Substitutions in an antibody Fv against a VapC family toxin

A phenylalanine, set beside a lysine on a helix, was the most distinctive residue of a site that also held small nonpolar side chains and several acidic ones. The target was a type II toxin-antitoxin system VapC family toxin from Roseobacteraceae. All structures and binding outcomes here were computed, not measured.

Target sequence: MKPVVLDTNALAMVLTDDRRLPDEIRTTISNAPRTSISAISFYEIGQKVRLGKWDAMAKFAPDLVEIVVADGFDLISLSPDQAVRASLLEWSHRDPFDRMIAAVAIGENAHLASSDAAFDELKDVTRVWA

Starting Fv: VH: EVQLVESGGGLVQPGGSLRLSCAASGFDVESNYMHWVRQAPGKGLEWVGWIFADADSTDYADSVKGRFTISADTSKNTAYLQMNSLRAEDTAVYYCARGRRLLIYWGQGTLVTVSS VL: DIQMTQSPSSLSASVGDRVTITCRASQDVKRFRAWYQQKPGKAPKLLIYSTHMLFSGVPSRFSGSGSGTDFTLTISSLQPEDFATYYCQQNFKTPPTFGQGTKVEIK

Co-folded model of the target and the binder:
């Protein structure tokens, strides 16, 4: 089984025990040899909470790193090379967070756990969702 | 600063009941998994159960299921372990802990002795 | 339940020695392998999570490794403050279970 990287929304569903997280994805996360969160997702959550755009995550933001570690996730930094690759992806999707998360998943040779079908346009990304 | 303080331990007879408290500061009990872990004198660690109050969710070890109940009072930022039908093998130091899969913050424990 | 078996149950070593403690799970627990340190009269402290990840503030002389059912904690150069009991844990499946402990004594 390949490693798994979660996108930001999938991480949020894990942390909030959201019913919309499919049981198959819960199983995939538990069985993967490595399950990782990009540093970019921490920034995205913090930024959206600060801007008042993600109230459901506000209670987690002050201790987010510790909470994610407590769930047993590996934490992945974004390298300068990955940042450049993200910016240059042949992909019409403009969201810089999603582009950087895609680049991290490619660099880790990992499946991407994401409900966003936009990632299916990237040939080098294998998205998993129910 | 994250702190957890257990209280309510003591001597109780077999078949009796006792309620342990875990007072938390530095975080909200409501949005965190709160665990109970026990350690019999001179023995290893045994997970007892957890509560995640935001989801009204609990789980218990088979050894205590049906006898112990974990609850939380979010207005007091406190988790509770209600222990009923106590047995001699329930004698242990009881820790509360904050974590998810991993138990990162622990209290100092409270001793429960079940003896006639 | 997943059974966790540690060895040795106790050991004696000198300051500066390399110490290795092993743990065997009754089934593959994937990456969900952790190690805790407990000193007398104190609560356990997390040392290692996800098999090899060092928890914040833990000295680099501690390391973890393993795959399948077998995994290890290594202290590369034992220090006086490392005198403690060490527990392995799996957190792959509920209930999370611990090894019986390994007491490390300094000669």
């Amino acid at each position: 089984m390949k490693p798994v990287v979660l996108d930001t929304n999938a991480l949020a569903m894990v942390l909030t025990d959201d019913r919309r997280l499919p049981d198959e994805i819960r199983t995939t996360i538990s069985n993967a040899p490595r399950t990782s969160i990009s540093a970019i997702s921490f920034y995205e959550i913090g930024q959206k909470v600060r801007l008042g755009k993600w109230d459901a995550m506000a209670k987690f933001a002050p201790d987010l790193v510790e909470i994610v570690v407590a769930d047993g996730f590996d934490l992945i930094s974004l390298s300068p090379d990955q940042a450049v690759r993200a910016s240059l992806l042949e992909w019409s999707h403009r969201d810089p967070f999603d582009r950087m998360i895609a680049a991290v998943a490619i660099g880790e040779n990992a499946h991407l756990a994401s409900s966003d079908a936009a990632f299916d346009e990237l040939k080098d990304v294998t998205r998993v969702w129910a | 600063e994250v702190q957890l303080v257990e209280s309510g331990g003591g001597l109780v007879q077999p078949g009796g009941s006792l309620r342990l408290s875990c007072a938390a500061s530095g975080f909200d009990v409501e949005s965190n998994y709160m665990h109970w872990v026990r350690q019999a004198p001179g023995k290893g660690l045994e997970w007892v159960g957890w509560i995640f109050a935001d989801a009204d969710s609990t789980d218990y070890a088979d050894s205590v299921k049906g006898r112990f109940t974990i609850s939380a009072d979010t207005s007091k930022n406190t988790a509770y372990l209600q222990m009923n039908s106590l047995r001699a093998e329930d004698t242990a130091v009881y820790y509360c802990a904050r974590g998810r899969r991993l138990l990162i913050y622990w209290g100092q424990g409270t001793l429960v002795t079940v003896s006639s | 339940d997943i059974q966790m078996t540690q060895s040795p149950s106790s050991l004696s070593a000198s300051v500066g020695d390399r110490v290795t403690i092993t743990c065997r799970a009754s089934q593959d627990v994937k990456r969900f392998r952790a190690w805790y340190q407990q000193k007398p009269g104190k609560a356990p402290k997390l040392l290692i999570y996800s098999t090899h990840m060092l928890f914040s503030g833990v000295p680099s002389r501690f390391s973890g490794s393993g795959s399948g059912t077998d995994f290890t904690l290594t202290i590369s150069s034992l220090q006086p403050e490392d005198f403690a009991t060490y527990y392995c844990q799996q957190n792959f499946k509920t209930p999370p279970t611990f090894g019986q402990g390994t007491k490390v004594e300094i000669k």

Residues were numbered sequentially along each chain, not by an antibody convention.

Trial 1 tested heavy-chain Ile104Arg, which was predicted to weaken binding greatly relative to the starting design. The isoleucine, in CDR-H3, had rested against target Ala70, and the variant could not be placed reliably on the target. A long, charged side chain probably suited that small nonpolar surface poorly.

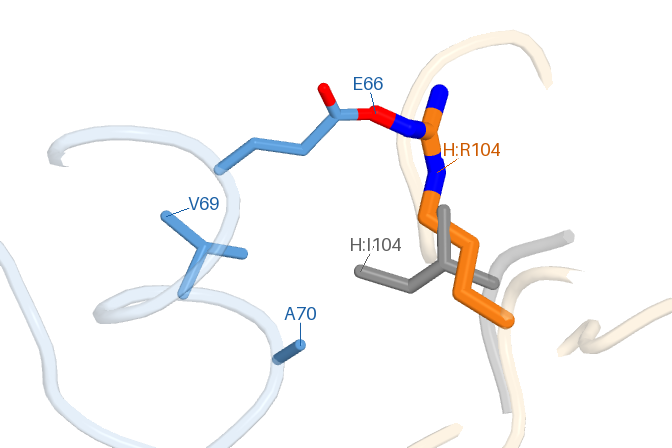
Heavy-chain Ile104Arg near target Glu66, Val69 and Ala70, with the old side chain gray, the new one orange and target residues blue. These views use one predicted model apiece and draw its polar contacts as dashes; the text goes by what most predictions agree on, which may be fewer bonds.

In trial 2, heavy-chain Ala55Leu scored below the starting design. This CDR-H2 alanine had only grazed target Asp17, and with leucine the docking became uncertain. A larger hydrophobic group may have been unwelcome beside the carboxylate, although so faint a contact explained little.

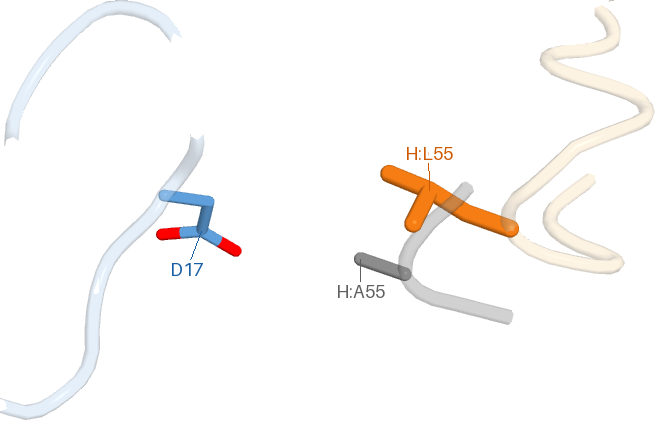
Heavy-chain Ala55Leu beside target Asp17.

Trial 3 combined heavy-chain Arg100Phe + Leu102Lys + light-chain Arg31Glu, and the calculation strongly disfavored it. Heavy-chain Arg100 had hydrogen-bonded to the target Leu15 backbone, formed a salt bridge with Asp71 and lain against Leu15, Ile67, Ala70 and Asp71. Heavy-chain Leu102 had touched target Ala70 and bonded to it backbone to backbone. Light-chain Arg31, in CDR-L1, had hydrogen-bonded to target Thr35 and the Gly72 backbone. No dependable complex emerged, and the three effects could not be separated.

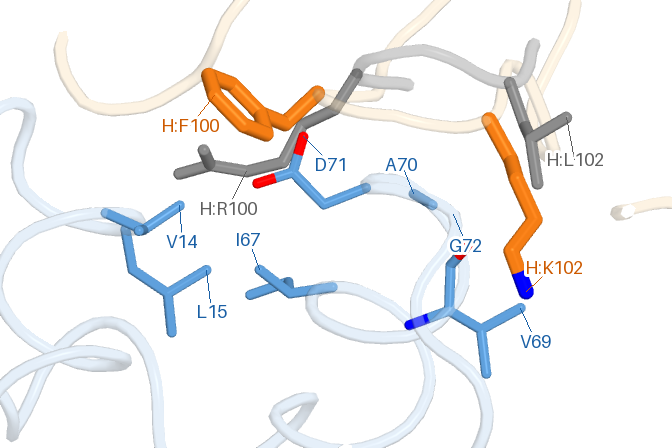
Heavy-chain Arg100Phe + Leu102Lys, laid onto the earlier design's pose, near target Leu15, Ile67, Ala70 and Asp71.

With heavy-chain Ser31Gly + Asp54Glu + Arg101Leu in trial 4, the modelled interaction got much weaker. Ser31 in CDR-H1 had touched target Lys59, and Asp54 in CDR-H2 had formed a salt bridge with it. Arg101 in CDR-H3 had hydrogen-bonded to target Ser30, leaned on Asp71 and shared a backbone hydrogen bond with Ala70. The variant had no well-defined binding position, leaving the responsible substitution unknown.

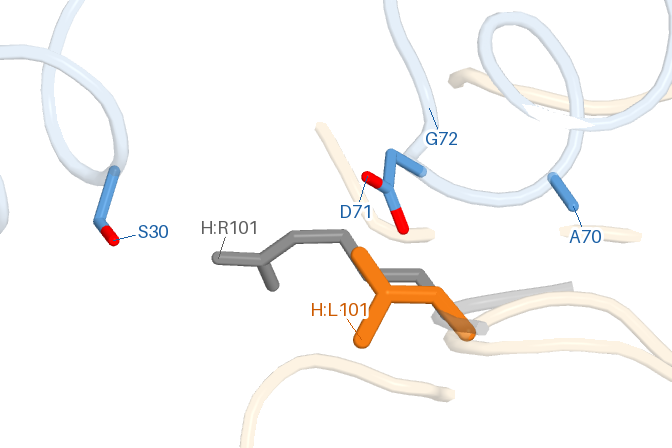
Heavy-chain Arg101Leu near target Ser30, Ala70 and Asp71.

Trial 5 made heavy-chain Arg100Gln alone, which was far inferior by the score. The placement of the Fv again became unreliable. Glutamine can donate hydrogen bonds, but it is shorter and uncharged, so it probably could not both reach the target Leu15 backbone and replace the pairing with Asp71.

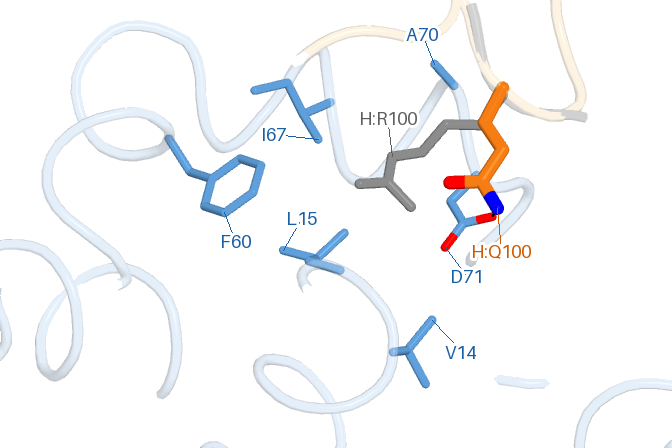
Heavy-chain Arg100Gln among target Leu15, Phe60, Ile67, Ala70 and Asp71.

Heavy-chain Arg100Leu, in trial 6, also scored far below the starting design. Leucine could in principle cover target Leu15 and Ile67, but its side chain offers no hydrogen bond, and no convincing complex resulted. Together, the variants suggested that this position needed arginine's combination of a long aliphatic stem and a charged, hydrogen-bonding tip.

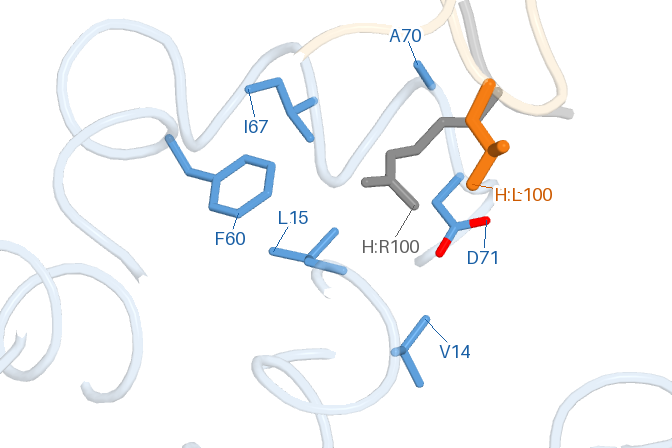
Heavy-chain Arg100Leu among target Leu15, Phe60, Ile67, Ala70 and Asp71.

Trial 7 introduced heavy-chain Ser31Pro, which was predicted to strengthen binding greatly and became the current lead. Serine had touched only target Lys59, whereas proline also met Phe60 and Ile67. Heavy-chain Glu30 gained packing on target Lys59, heavy-chain Asp54 on Phe60 and light-chain Tyr49 on Gly72, while light-chain Arg31 lost its bond to Gly72. The compact nonpolar ring plausibly fitted this hydrophobic patch and stiffened CDR-H1.

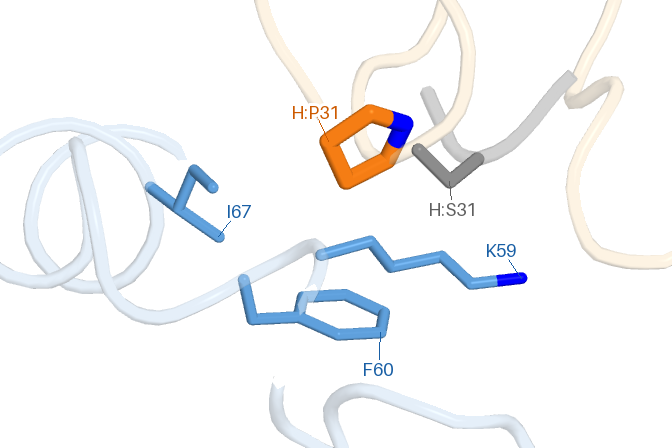
Heavy-chain Ser31Pro with target Lys59, Phe60 and Ile67.

In trial 8, heavy-chain Phe27Gly made the modelled interaction much weaker than that of the current lead. The phenylalanine had scarcely reached target Asp63, and glycine made no lasting contact. However, heavy-chain Glu30 lost its packing and salt bridge with target Lys59, and heavy-chain Asp54 came away from Phe60, despite new contacts elsewhere with target Val69, Gly72 and Asp74. The ring probably supported CDR-H1 from within the antibody.

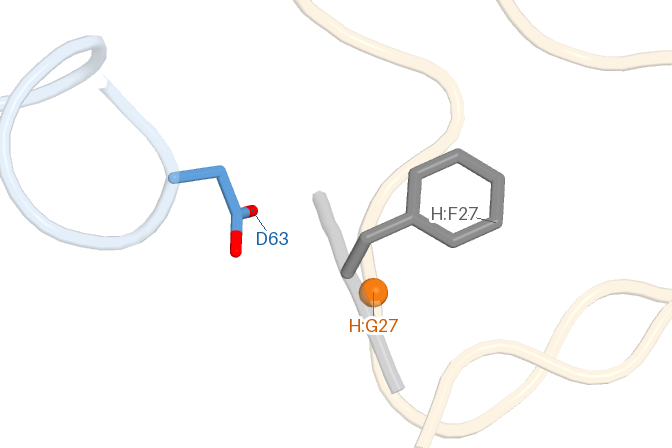
Heavy-chain Phe27Gly near target Asp63.

Heavy-chain Asp54Tyr, in trial 9, was far superior by the score and was carried forward. Aspartate had touched target Lys59 and Phe60 and formed a salt bridge with the lysine. Tyrosine instead lay against target Thr16 and Phe60 and hydrogen-bonded to the Ala56 backbone, while heavy-chain Asp28 gained a salt bridge with Lys59. Aromatic coverage was apparently worth more here than charge, especially as another acid could serve the lysine.

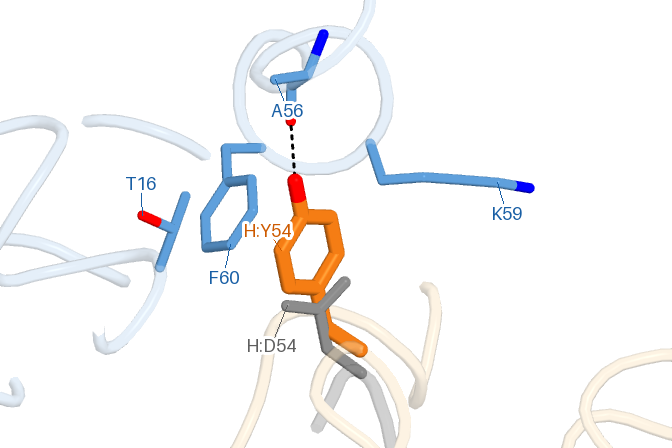
Heavy-chain Asp54Tyr with target Thr16, Ala56, Lys59 and Phe60.

Trial 10 tested heavy-chain Arg101Leu by itself, and the score was essentially unchanged, so the current lead kept arginine. Both residues bonded to target Ala70 through the backbone and leaned on Asp71, contacts that need no charge. This hinted that the loss in trial 4 involved the other substitutions, though the background had since changed.

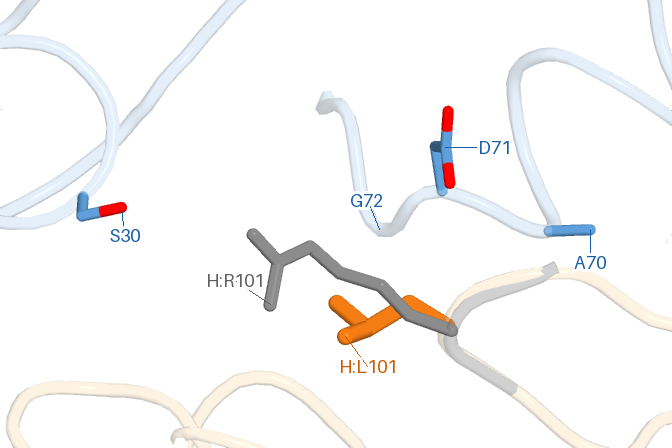
Heavy-chain Arg101Leu beside target Ser30, Ala70, Asp71 and Gly72.

Trial 11 joined heavy-chain Asn32His + Leu102Asn + light-chain Phe32Asn, which the calculation favored, making it the current lead. Heavy-chain Asn32 had only brushed target Ile67, whereas histidine packed against Ile67 and Asp63 and hydrogen-bonded to the latter. Heavy-chain Asn102 kept the backbone bond to target Ala70 and exchanged packing for a second hydrogen bond to that backbone. Light-chain Asn32 likewise traded packing on target Ser30 for a bond to its backbone.

The salt bridge with target Asp71 passed from heavy-chain Arg100 to Arg101, which also regained its bond to Ser30. Heavy-chain Pro31 left target Ile67, and light-chain Arg31 lost a bond to the Ser30 backbone but met Pro33. Better polar pairing may have produced the gain, but no single substitution could be credited.

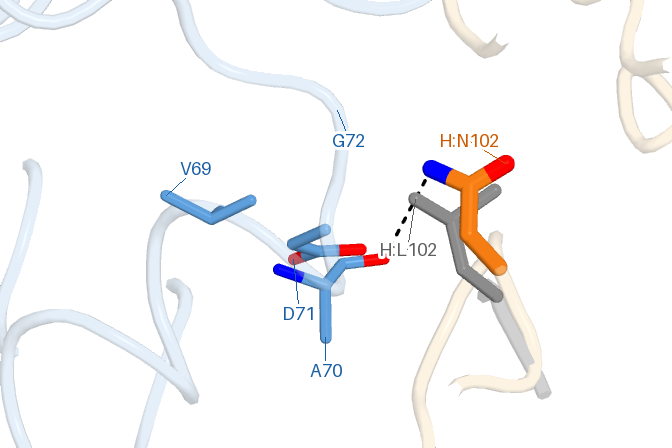
Heavy-chain Leu102Asn near target Val69, Ala70, Asp71 and Gly72.

In trial 12, light-chain Ser50Ile scored level with the current lead and was not kept. This CDR-L2 position swapped a hydrogen bond to the target Gly72 backbone for packing on the same residue. Heavy-chain Arg100 regained its salt bridge with target Asp71, while light-chain Arg31 and Tyr49 lost contact with Pro33 and Gly72, respectively. The changes seemed to cancel.

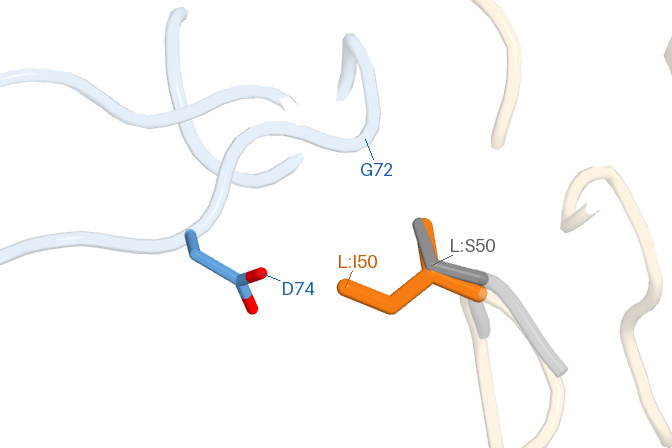
Light-chain Ser50Ile near target Gly72 and Asp74.

Light-chain Tyr49Gln, in trial 13, left predicted binding about the same and was set aside. The framework tyrosine had covered target Val69 and Gly72, whereas glutamine hydrogen-bonded to the Val69 backbone. Light-chain Phe92 also lost contact with target Asn31. This part of the site appeared to accept either packing or a polar bond.

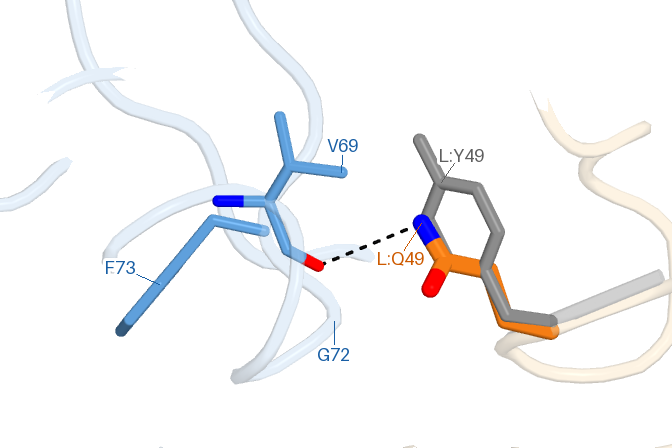
Light-chain Tyr49Gln near target Val69, Gly72 and Phe73.

Trial 14 combined heavy-chain Pro31Phe + light-chain Asn32His + Ser50Tyr and was inferior to the current lead by the score. Heavy-chain Phe31 still touched target Lys59 and Phe60, and light-chain His32 kept the bond to the Ser30 backbone. Light-chain Tyr50 traded its bond to target Gly72 for one to the Thr35 backbone and spread over Gly72, Phe73 and Asp74. Despite other gains at target Asp17, Ala70 and Asp71, heavy-chain Asp28 and Glu30 both lost their salt bridges with Lys59. Removing proline may have unsettled CDR-H1, but that substitution was not isolated.

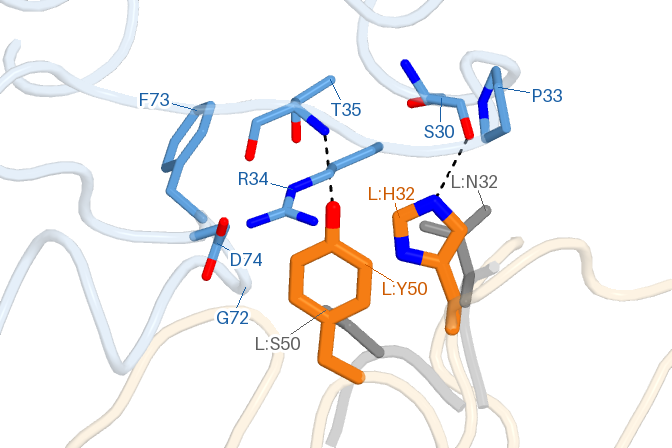
Light-chain Ser50Tyr + Asn32His near target Ser30, Thr35, Gly72, Phe73 and Asp74.

Trial 15, light-chain Phe55His, was neither favored nor disfavored by the calculation and was not adopted. The CDR-L2 phenylalanine had made only marginal contact with target Val69, and histidine made no persistent contact, so there was probably little to lose.

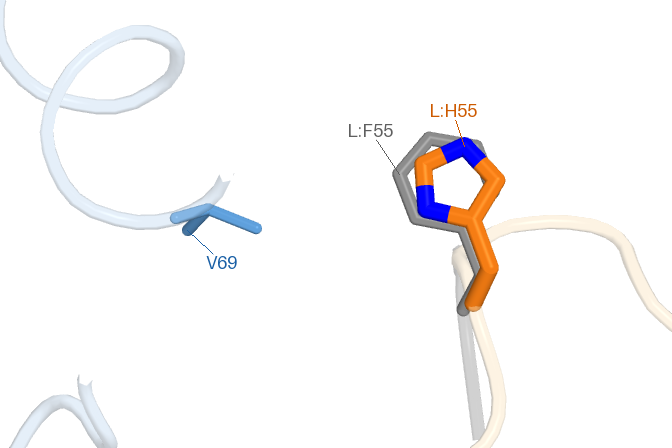
Light-chain Phe55His near target Val69.

The best design overall came from trial 11 and carried heavy-chain Ser31Pro + Asn32His + Asp54Tyr + Leu102Asn + light-chain Phe32Asn. It scored far above the starting design, and its interface was predicted with confidence.

Final Fv: VH: EVQLVESGGGLVQPGGSLRLSCAASGFDVEPHYMHWVRQAPGKGLEWVGWIFAYADSTDYADSVKGRFTISADTSKNTAYLQMNSLRAEDTAVYYCARGRRNLIYWGQGTLVTVSS VL: DIQMTQSPSSLSASVGDRVTITCRASQDVKRNRAWYQQKPGKAPKLLIYSTHMLFSGVPSRFSGSGSGTDFTLTISSLQPEDFATYYCQQNFKTPPTFGQGTKVEIK

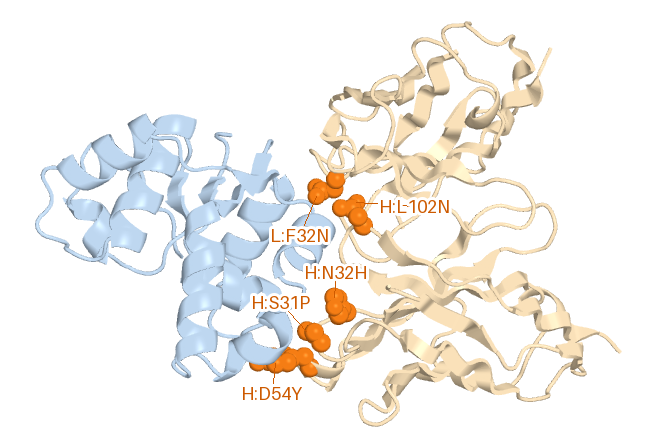
The whole final complex, with the target pale blue, the binder pale orange and side chains that differ from the start shown as orange spheres.

The predictions favored a CDR-H3 built around heavy-chain Arg100, reaching across target Ile67, Ala70 and Asp71 to the Leu15 backbone. Beside it, heavy-chain positions 101 and 102 bonded to the target Ala70 backbone, Ile104 supplied nonpolar cover, and Arg98 paired with target Asp63 and Glu66. Around target Phe60, the calculation preferred proline at heavy-chain 31 and tyrosine at 54, with Asp28 and Glu30 available to target Lys59. Hydrogen-bonding side chains at heavy-chain 32 and 102 and light-chain 32 were favored as a set. Heavy-chain 101 and light-chain 49, 50 and 55 each tolerated the single replacement tried. The changes to avoid, by these predictions, were replacing heavy-chain Arg100, putting arginine at heavy-chain 104 or leucine at 55, and stripping the ring from heavy-chain Phe27. Added contacts elsewhere did not rescue variants whose CDR-H1 lost its salt bridges with target Lys59.